# Mutations in a minibinder against a Bacillus cereus group protein

The target is the group-specific protein from the Bacillus cereus group.

Target sequence: MTNELVNECQTYYASAIAERFKNDPRGIKILQSFLEIDTEGTIIGPRSMNKMSIAKQTEILRAVVGYYVDLMYMSCILEIDSSIGSKNSFYALSSLGTEVLEILLGNDEE

Starting binder sequence: MSEEEKRAAAQARMKEFLRRVGLAEEDAQFVVDVYANAPELEFELIDAIGEILLNAPEGEIKEKILEAVQEYVKRRRAQLAAQ

The predicted pose of the binder on its target:
Amino acid sequence: MTNELVNECQTYYASAIAERFKNDPRGIKILQSFLEIDTEGTIIGPRSMNKMSIAKQTEILRAVVGYYVDLMYMSCILEIDSSIGSKNSFYALSSLGTEVLEILLGNDEE
Amino acid sequence: MSEEEKRAAAQARMKEFLRRVGLAEEDAQFVVDVYANAPELEFELIDAIGEILLNAPEGEIKEKILEAVQEYVKRRRAQLAAQ
């Protein structure tokens, strides 16, 4: 029922969401902050972030980051990383969020 | 976590977001109920909020989101009343 619908429509959701974000530099920056980058600029892999760490890394105003993160969590692009016991929620890319970001980063392939 | 628990958590998060923006409790619950019955409408509201994030001055974002969601609620309530 709902699980099968979500699975069937996930690629369409990811593409629609990616189209939404491709002209949104702040949204892309925020999504990219969930990718750990080494000192040479190479993407190492996904990581968890809280709103404050995202704002610091992206240099986007904390309140604006909050709206983006809340919207992304509300639309299932982000999920809470419950393995981190912090007062502030840590977030990680969901499988949908990972797909959205892959589309955004891979669009130059055509 | 079960799919029912994931959906309930998403609904609770949606309500918390709308309340933090300043939407009244009954209207926030109405939006949650609309999504529970018609999940495809999520894109319409998400698109509207995303356009505000892209275009609005940082100091006006909260007010513009609240205005857009209030208008969304008004429109949906009117549609349901006409049925």

All structures here, and all gains, losses and ties in binding, are computed rather than measured.

## Ile46Leu

When you put Ile46Leu into the binder, predicted affinity holds. This helix 3 residue keeps target Leu71 as a partner and trades Ser75 for Arg20, apparently an even exchange between similar side chains. The starting design remains the parent.

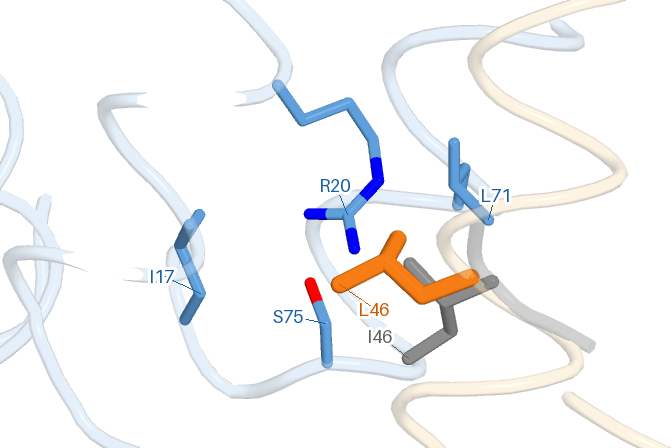
Ile46Leu, with the old side chain gray, the new one orange, and target Ile17, Arg20, Leu71 and Ser75 blue. Dashes in these pictures mark polar contacts in a single prediction; the discussion ignores those that don't recur across predictions.

## Val21Leu

With Val21Leu in place, modelled binding stays level. In helix 1, valine only grazes target Tyr67, and leucine finds no lasting partner. The binder shifts and its Asp47 packs against target Arg20, without evident benefit, so valine stays.

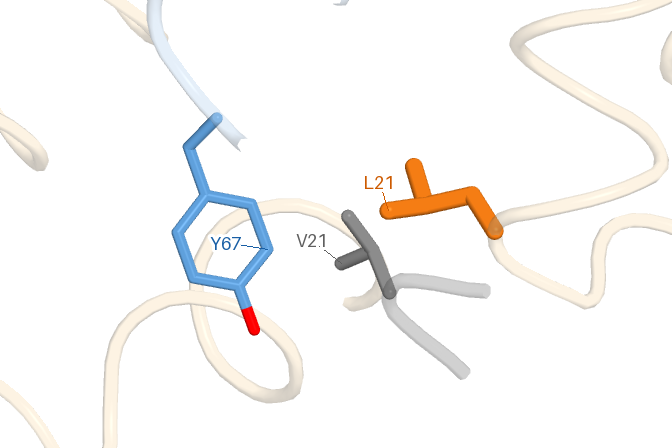
Val21Leu with target Tyr67.

## Leu53Val

Following Leu53Val, the binder is predicted to bind more weakly. This helix 3 leucine rests against target Tyr67 and Tyr68 while its backbone hydrogen-bonds to Arg26. Valine may be too short to reach the rings, though the variant cannot be placed reliably.

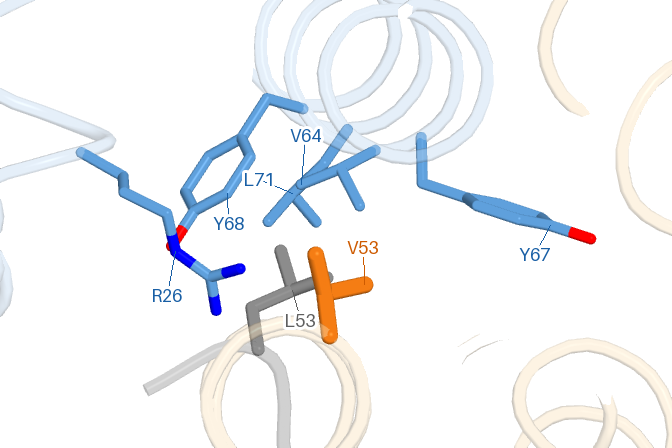
Leu53Val with target Arg26, Tyr67 and Tyr68.

## Met14Asp

Putting Met14Asp into helix 1 lowers predicted affinity. Methionine lies against target Met74, a nonpolar contact that a short, charged aspartate probably cannot replace. The variant's placement is uncertain.

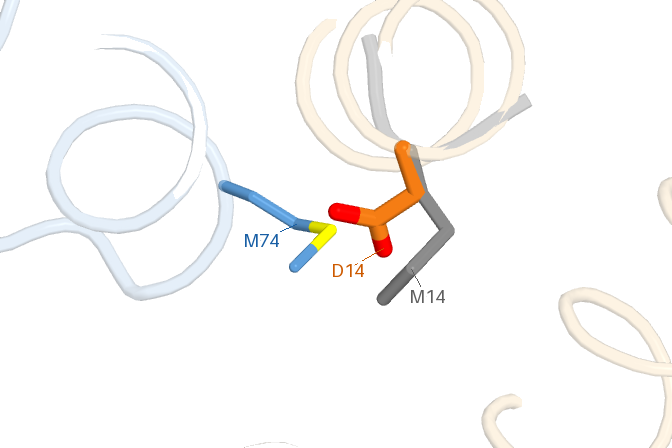
Met14Asp, overlaid on the parent's pose, with target Met74.

## Ile46Phe

With Ile46Phe in place, predicted binding rises sharply. Phenylalanine keeps isoleucine's contacts with target Leu71 and Ser75 and adds Ile17, Arg20, Phe21 and Ile77, suggesting that the ring fills a largely hydrophobic space better than isoleucine or leucine.

Elsewhere, binder Arg13 gains a hydrogen bond to the target's Leu78 backbone, while binder Ile65 leaves target Tyr67. This variant becomes the parent.

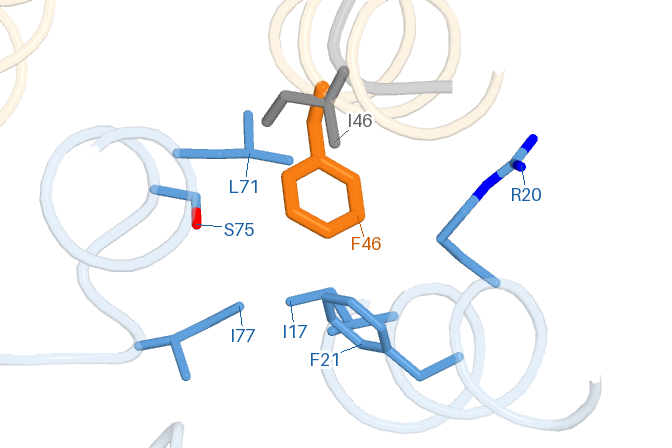
Ile46Phe with target Ile17, Arg20, Phe21, Leu71, Ser75 and Ile77.

## Glu3Asp

Following Glu3Asp, the binder is expected to bind about as strongly as before. Neither acidic side chain engages the target steadily from this end of helix 1, and the mutation is not kept.

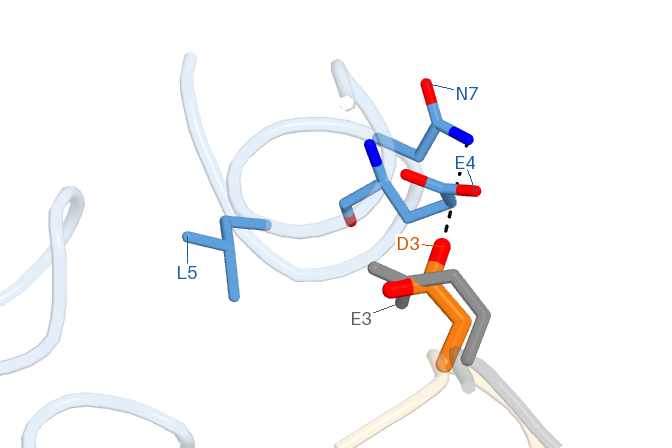
Glu3Asp, with the parent overlaid on the new pose, and target Glu4, Leu5 and Asn7.

## Phe17Leu

When you put Phe17Leu into helix 1, computed affinity falls. Phenylalanine spans target Asp70 and Met74, whereas leucine retains only Asp70. The binder moves, and its Arg13 trades hydrogen bonds to the target backbone for a bond to Tyr91, approaching the like charge of target Lys51. The ring may therefore help position the helix.

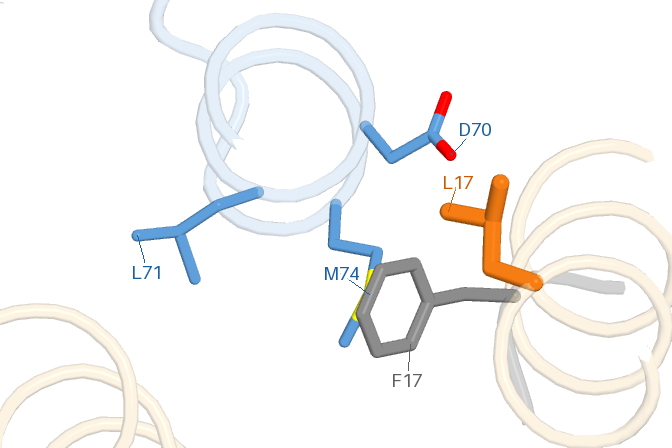
Phe17Leu with target Asp70, Leu71 and Met74.

## Ile61Val

With Ile61Val in place, predicted binding falls steeply. In helix 4, isoleucine nestles against target Val64 and Tyr67. Valine is only one carbon smaller, yet no dependable binding mode emerges, suggesting that this contact needs the full reach.

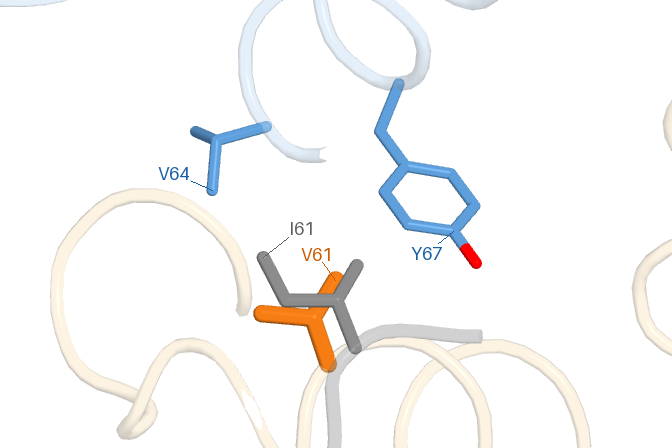
Ile61Val with target Val64 and Tyr67.

## Phe46Met

Following Phe46Met, modelled binding is much weaker. The binder repositions, and methionine meets target Tyr12 and Met74 instead of the broad patch around Ile17, Phe21 and Leu71. A flexible chain seems a poor substitute for the flat ring.

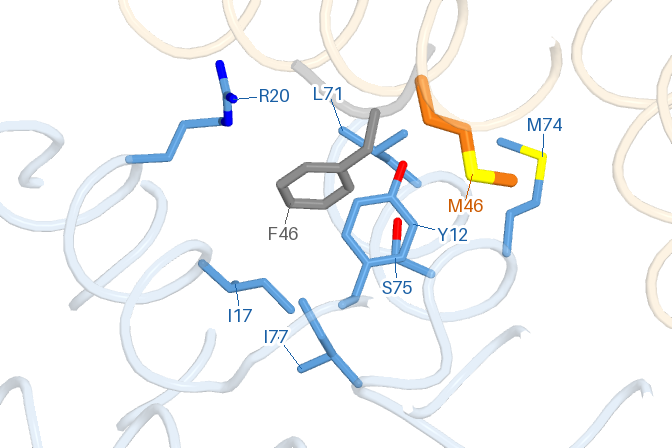
Phe46Met with target Tyr12, Ile17, Leu71 and Met74.

## Leu53Tyr

When you put Leu53Tyr into the binder, predicted affinity drops sharply. The parent's leucine fits against target Tyr67, Tyr68 and Leu71, while the variant has no trustworthy placement. Since valine also loses ground, the site appears selective for size and shape.

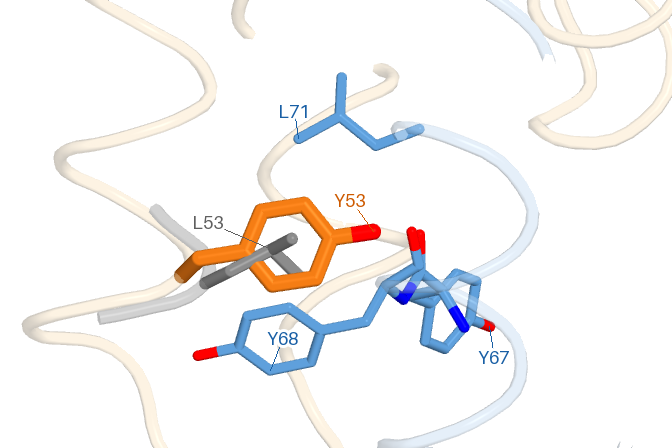
Leu53Tyr, overlaid on the parent's pose, with target Tyr67, Tyr68 and Leu71.

## Arg13Lys

With Arg13Lys in helix 1, computed binding falls greatly. Arginine hydrogen-bonds to the target backbone at Tyr73 and Leu78 and lies against Tyr73 and Cys76. Lysine keeps only the Tyr73 packing and bonds to Tyr91 instead. The binder shifts, and its Glu58 loses a salt bridge to target Arg26. Positive charge alone is apparently insufficient.

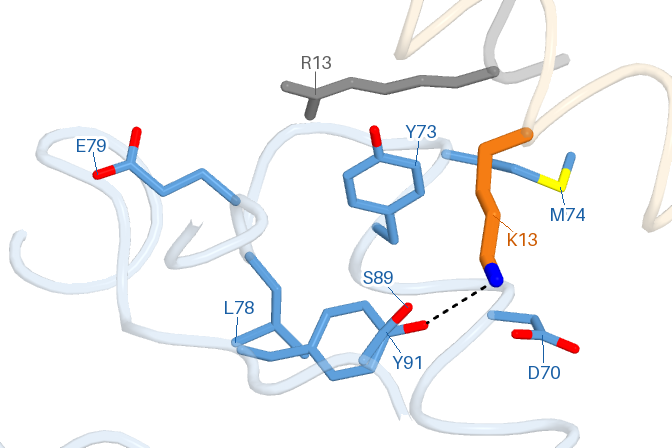
Arg13Lys with target Tyr73, Leu78 and Tyr91.

## Arg13Trp

Following Arg13Trp, the binder is predicted to bind more weakly. In an altered pose, tryptophan covers target Tyr73 and Met74 but lacks arginine's hydrogen bonds, a loss that its bulk probably cannot repay.

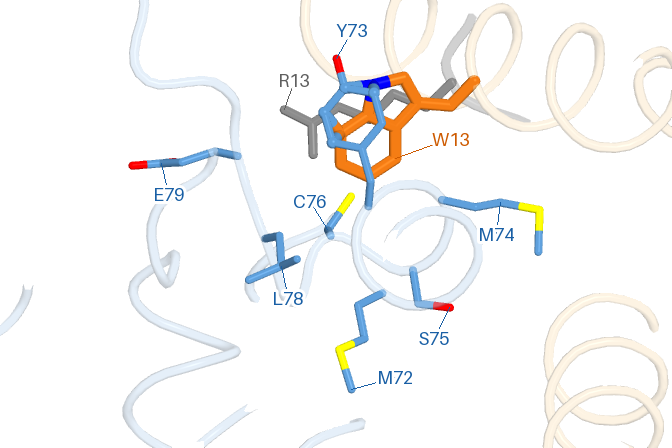
Arg13Trp with target Tyr73, Met74, Cys76 and Leu78.

## Arg13Tyr

When you put Arg13Tyr into the binder, predicted affinity rises. Tyrosine gives up arginine's backbone bonds but hydrogen-bonds to target Asp70 and Tyr91, packing against these and Tyr73, Met74 and Ile80. Combining a ring with a hydrogen-bonding tip may explain its advantage over lysine and tryptophan.

As the binder resettles, its Ile65 regains target Tyr67, and its Phe46 loses target Phe21 and Ile77. This variant becomes the parent.

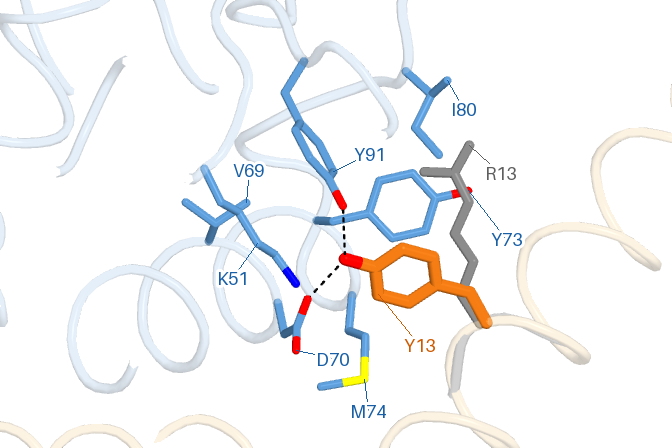
Arg13Tyr, with the previous parent overlaid on the new pose, and target Asp70, Tyr73, Ile80 and Tyr91.

## Lys62Leu

With Lys62Leu in place, modelled binding falls steeply. This helix 4 lysine merely brushes target Tyr67, and the variant's pose is unresolved. The contacts do not explain so large a loss.

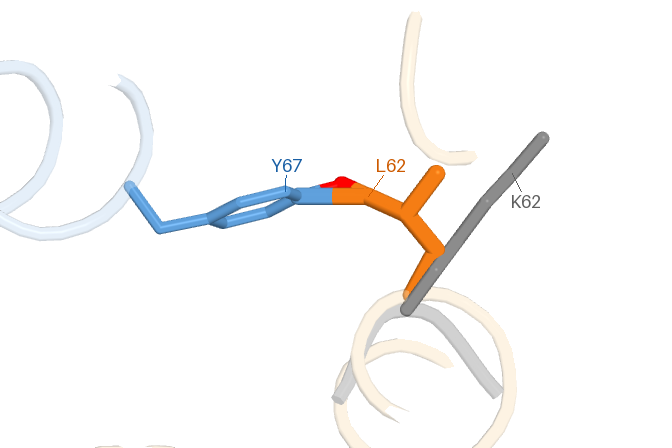
Lys62Leu with target Tyr67.

## Leu53Ala

Following Leu53Ala, predicted binding is far weaker. Leucine's packing against target Tyr67, Tyr68 and Leu71 gives way to glancing contacts with Arg26, Val64 and Tyr67, and binder Tyr13 loses target Ile80. Alanine probably underfills a site that tyrosine crowds.

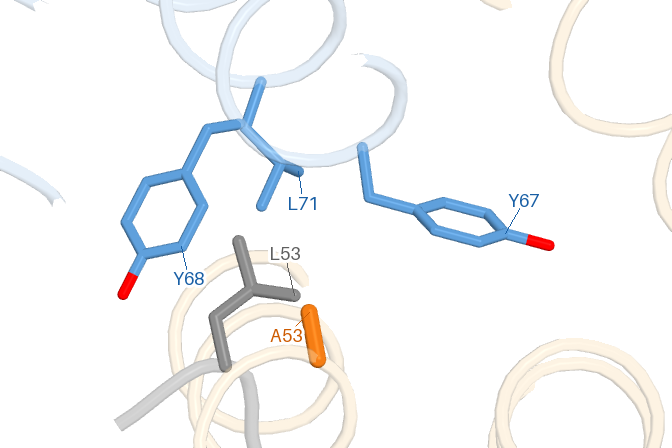
Leu53Ala with target Tyr67, Tyr68 and Leu71.

## Phe43Asp

Putting Phe43Asp into helix 3 greatly lowers computed affinity. Phenylalanine only skims the target's Tyr13 and Ala16, and aspartate makes no persistent contact. The binder shifts, separating its Glu58 from target Leu61. Charge may be unwelcome here, but these light contacts explain little of the loss.

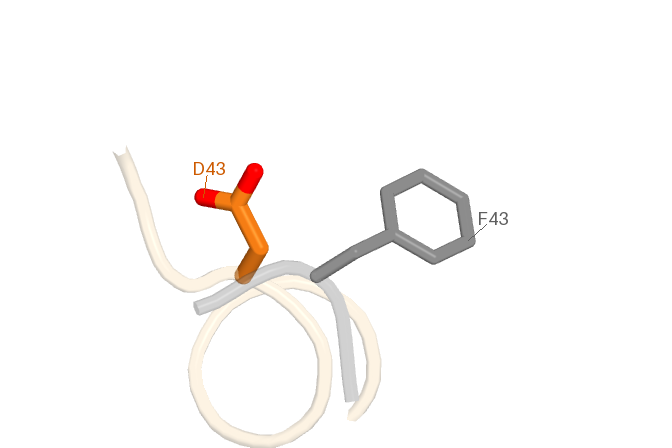
Phe43Asp, with the parent overlaid on the new pose.

## Gly50Tyr

With Gly50Tyr in place, predicted binding drops heavily. This helix 3 glycine just reaches target Arg20 and Leu71. A large ring may hold the surfaces apart, although there is no reliable model of the variant complex to confirm it.

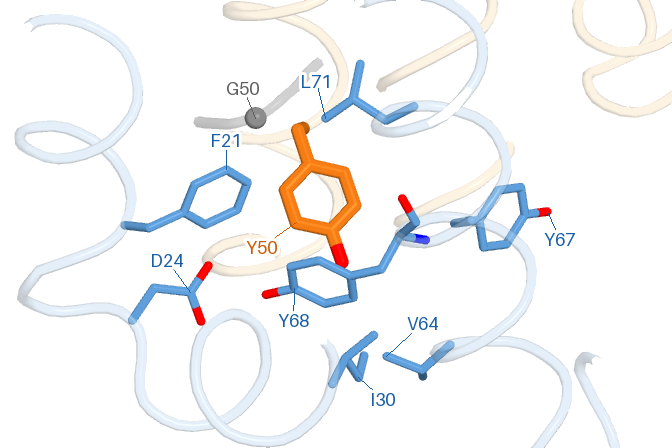
Gly50Tyr, overlaid on the parent's pose, with target Phe21, Asp24, Tyr68 and Leu71.

## Ala10Arg

Following Ala10Arg, the binder is predicted to bind more strongly. Alanine in helix 1 scarcely reaches target Tyr73. Arginine extends along Cys9, Tyr73 and Cys76 and hydrogen-bonds to the backbone of Tyr73 and Leu78, apparently taking over the former role of binder Arg13 from one helical turn away.

Binder Glu4 also gains packing against target Leu5, binder Tyr35 hydrogen-bonds to the target's Met74 backbone, and the backbone of binder Pro39 bonds to target Tyr12. The mutation is kept.

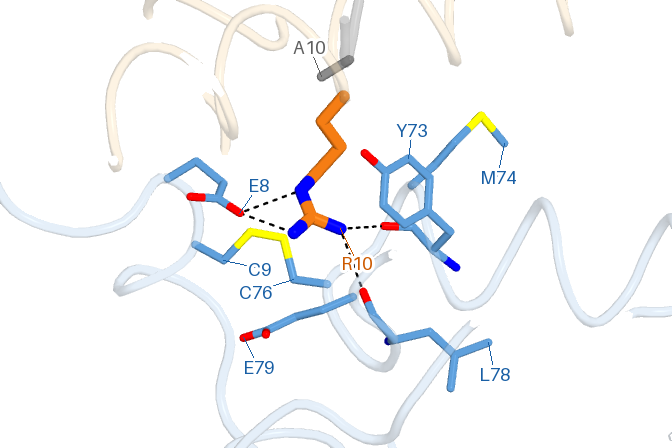
Ala10Arg with target Cys9, Tyr73, Cys76 and Leu78.

## Ala10Arg/Arg13Tyr/Ile46Phe

The best design carries these three mutations. Its interface is modelled with confidence, and its predicted binding is far better than that of the start.

Final sequence: MSEEEKRAARQAYMKEFLRRVGLAEEDAQFVVDVYANAPELEFELFDAIGEILLNAPEGEIKEKILEAVQEYVKRRRAQLAAQ

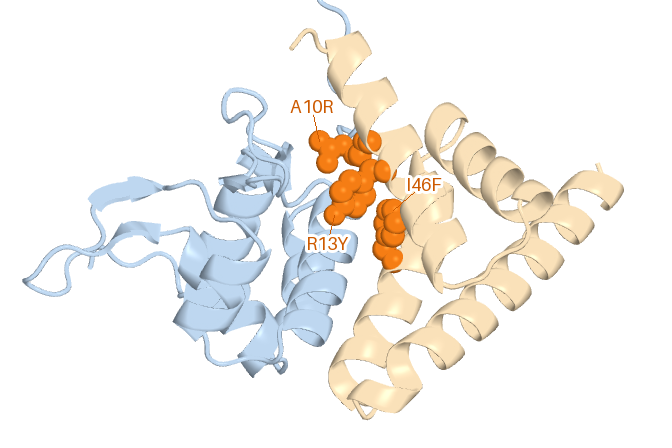
The final complex, with the target pale blue, the binder pale orange and the mutated side chains as orange spheres.

## What this target wants from a binder

In binder helix 1, the predictions favor arginine at position 10 to reach the target backbone at Tyr73 and Leu78, and tyrosine at 13 to pack and hydrogen-bond with target Asp70 and Tyr91. Binder Met14 and Phe17 supply nonpolar cover for target Met74.

In helices 3 and 4, they favor phenylalanine at 46, which finally rests against target Tyr12, Leu71, Met74 and Ser75, along with leucine at 53 and isoleucine at 61 around target Tyr67. Binder Phe43, Gly50 and Lys62 are also worth retaining, though the reasons are less clear.

The predictions disfavor aspartate at binder positions 14 and 43, lysine or tryptophan at 13, methionine at 46, tyrosine at 50 and 53, and smaller side chains at 17, 53 and 61.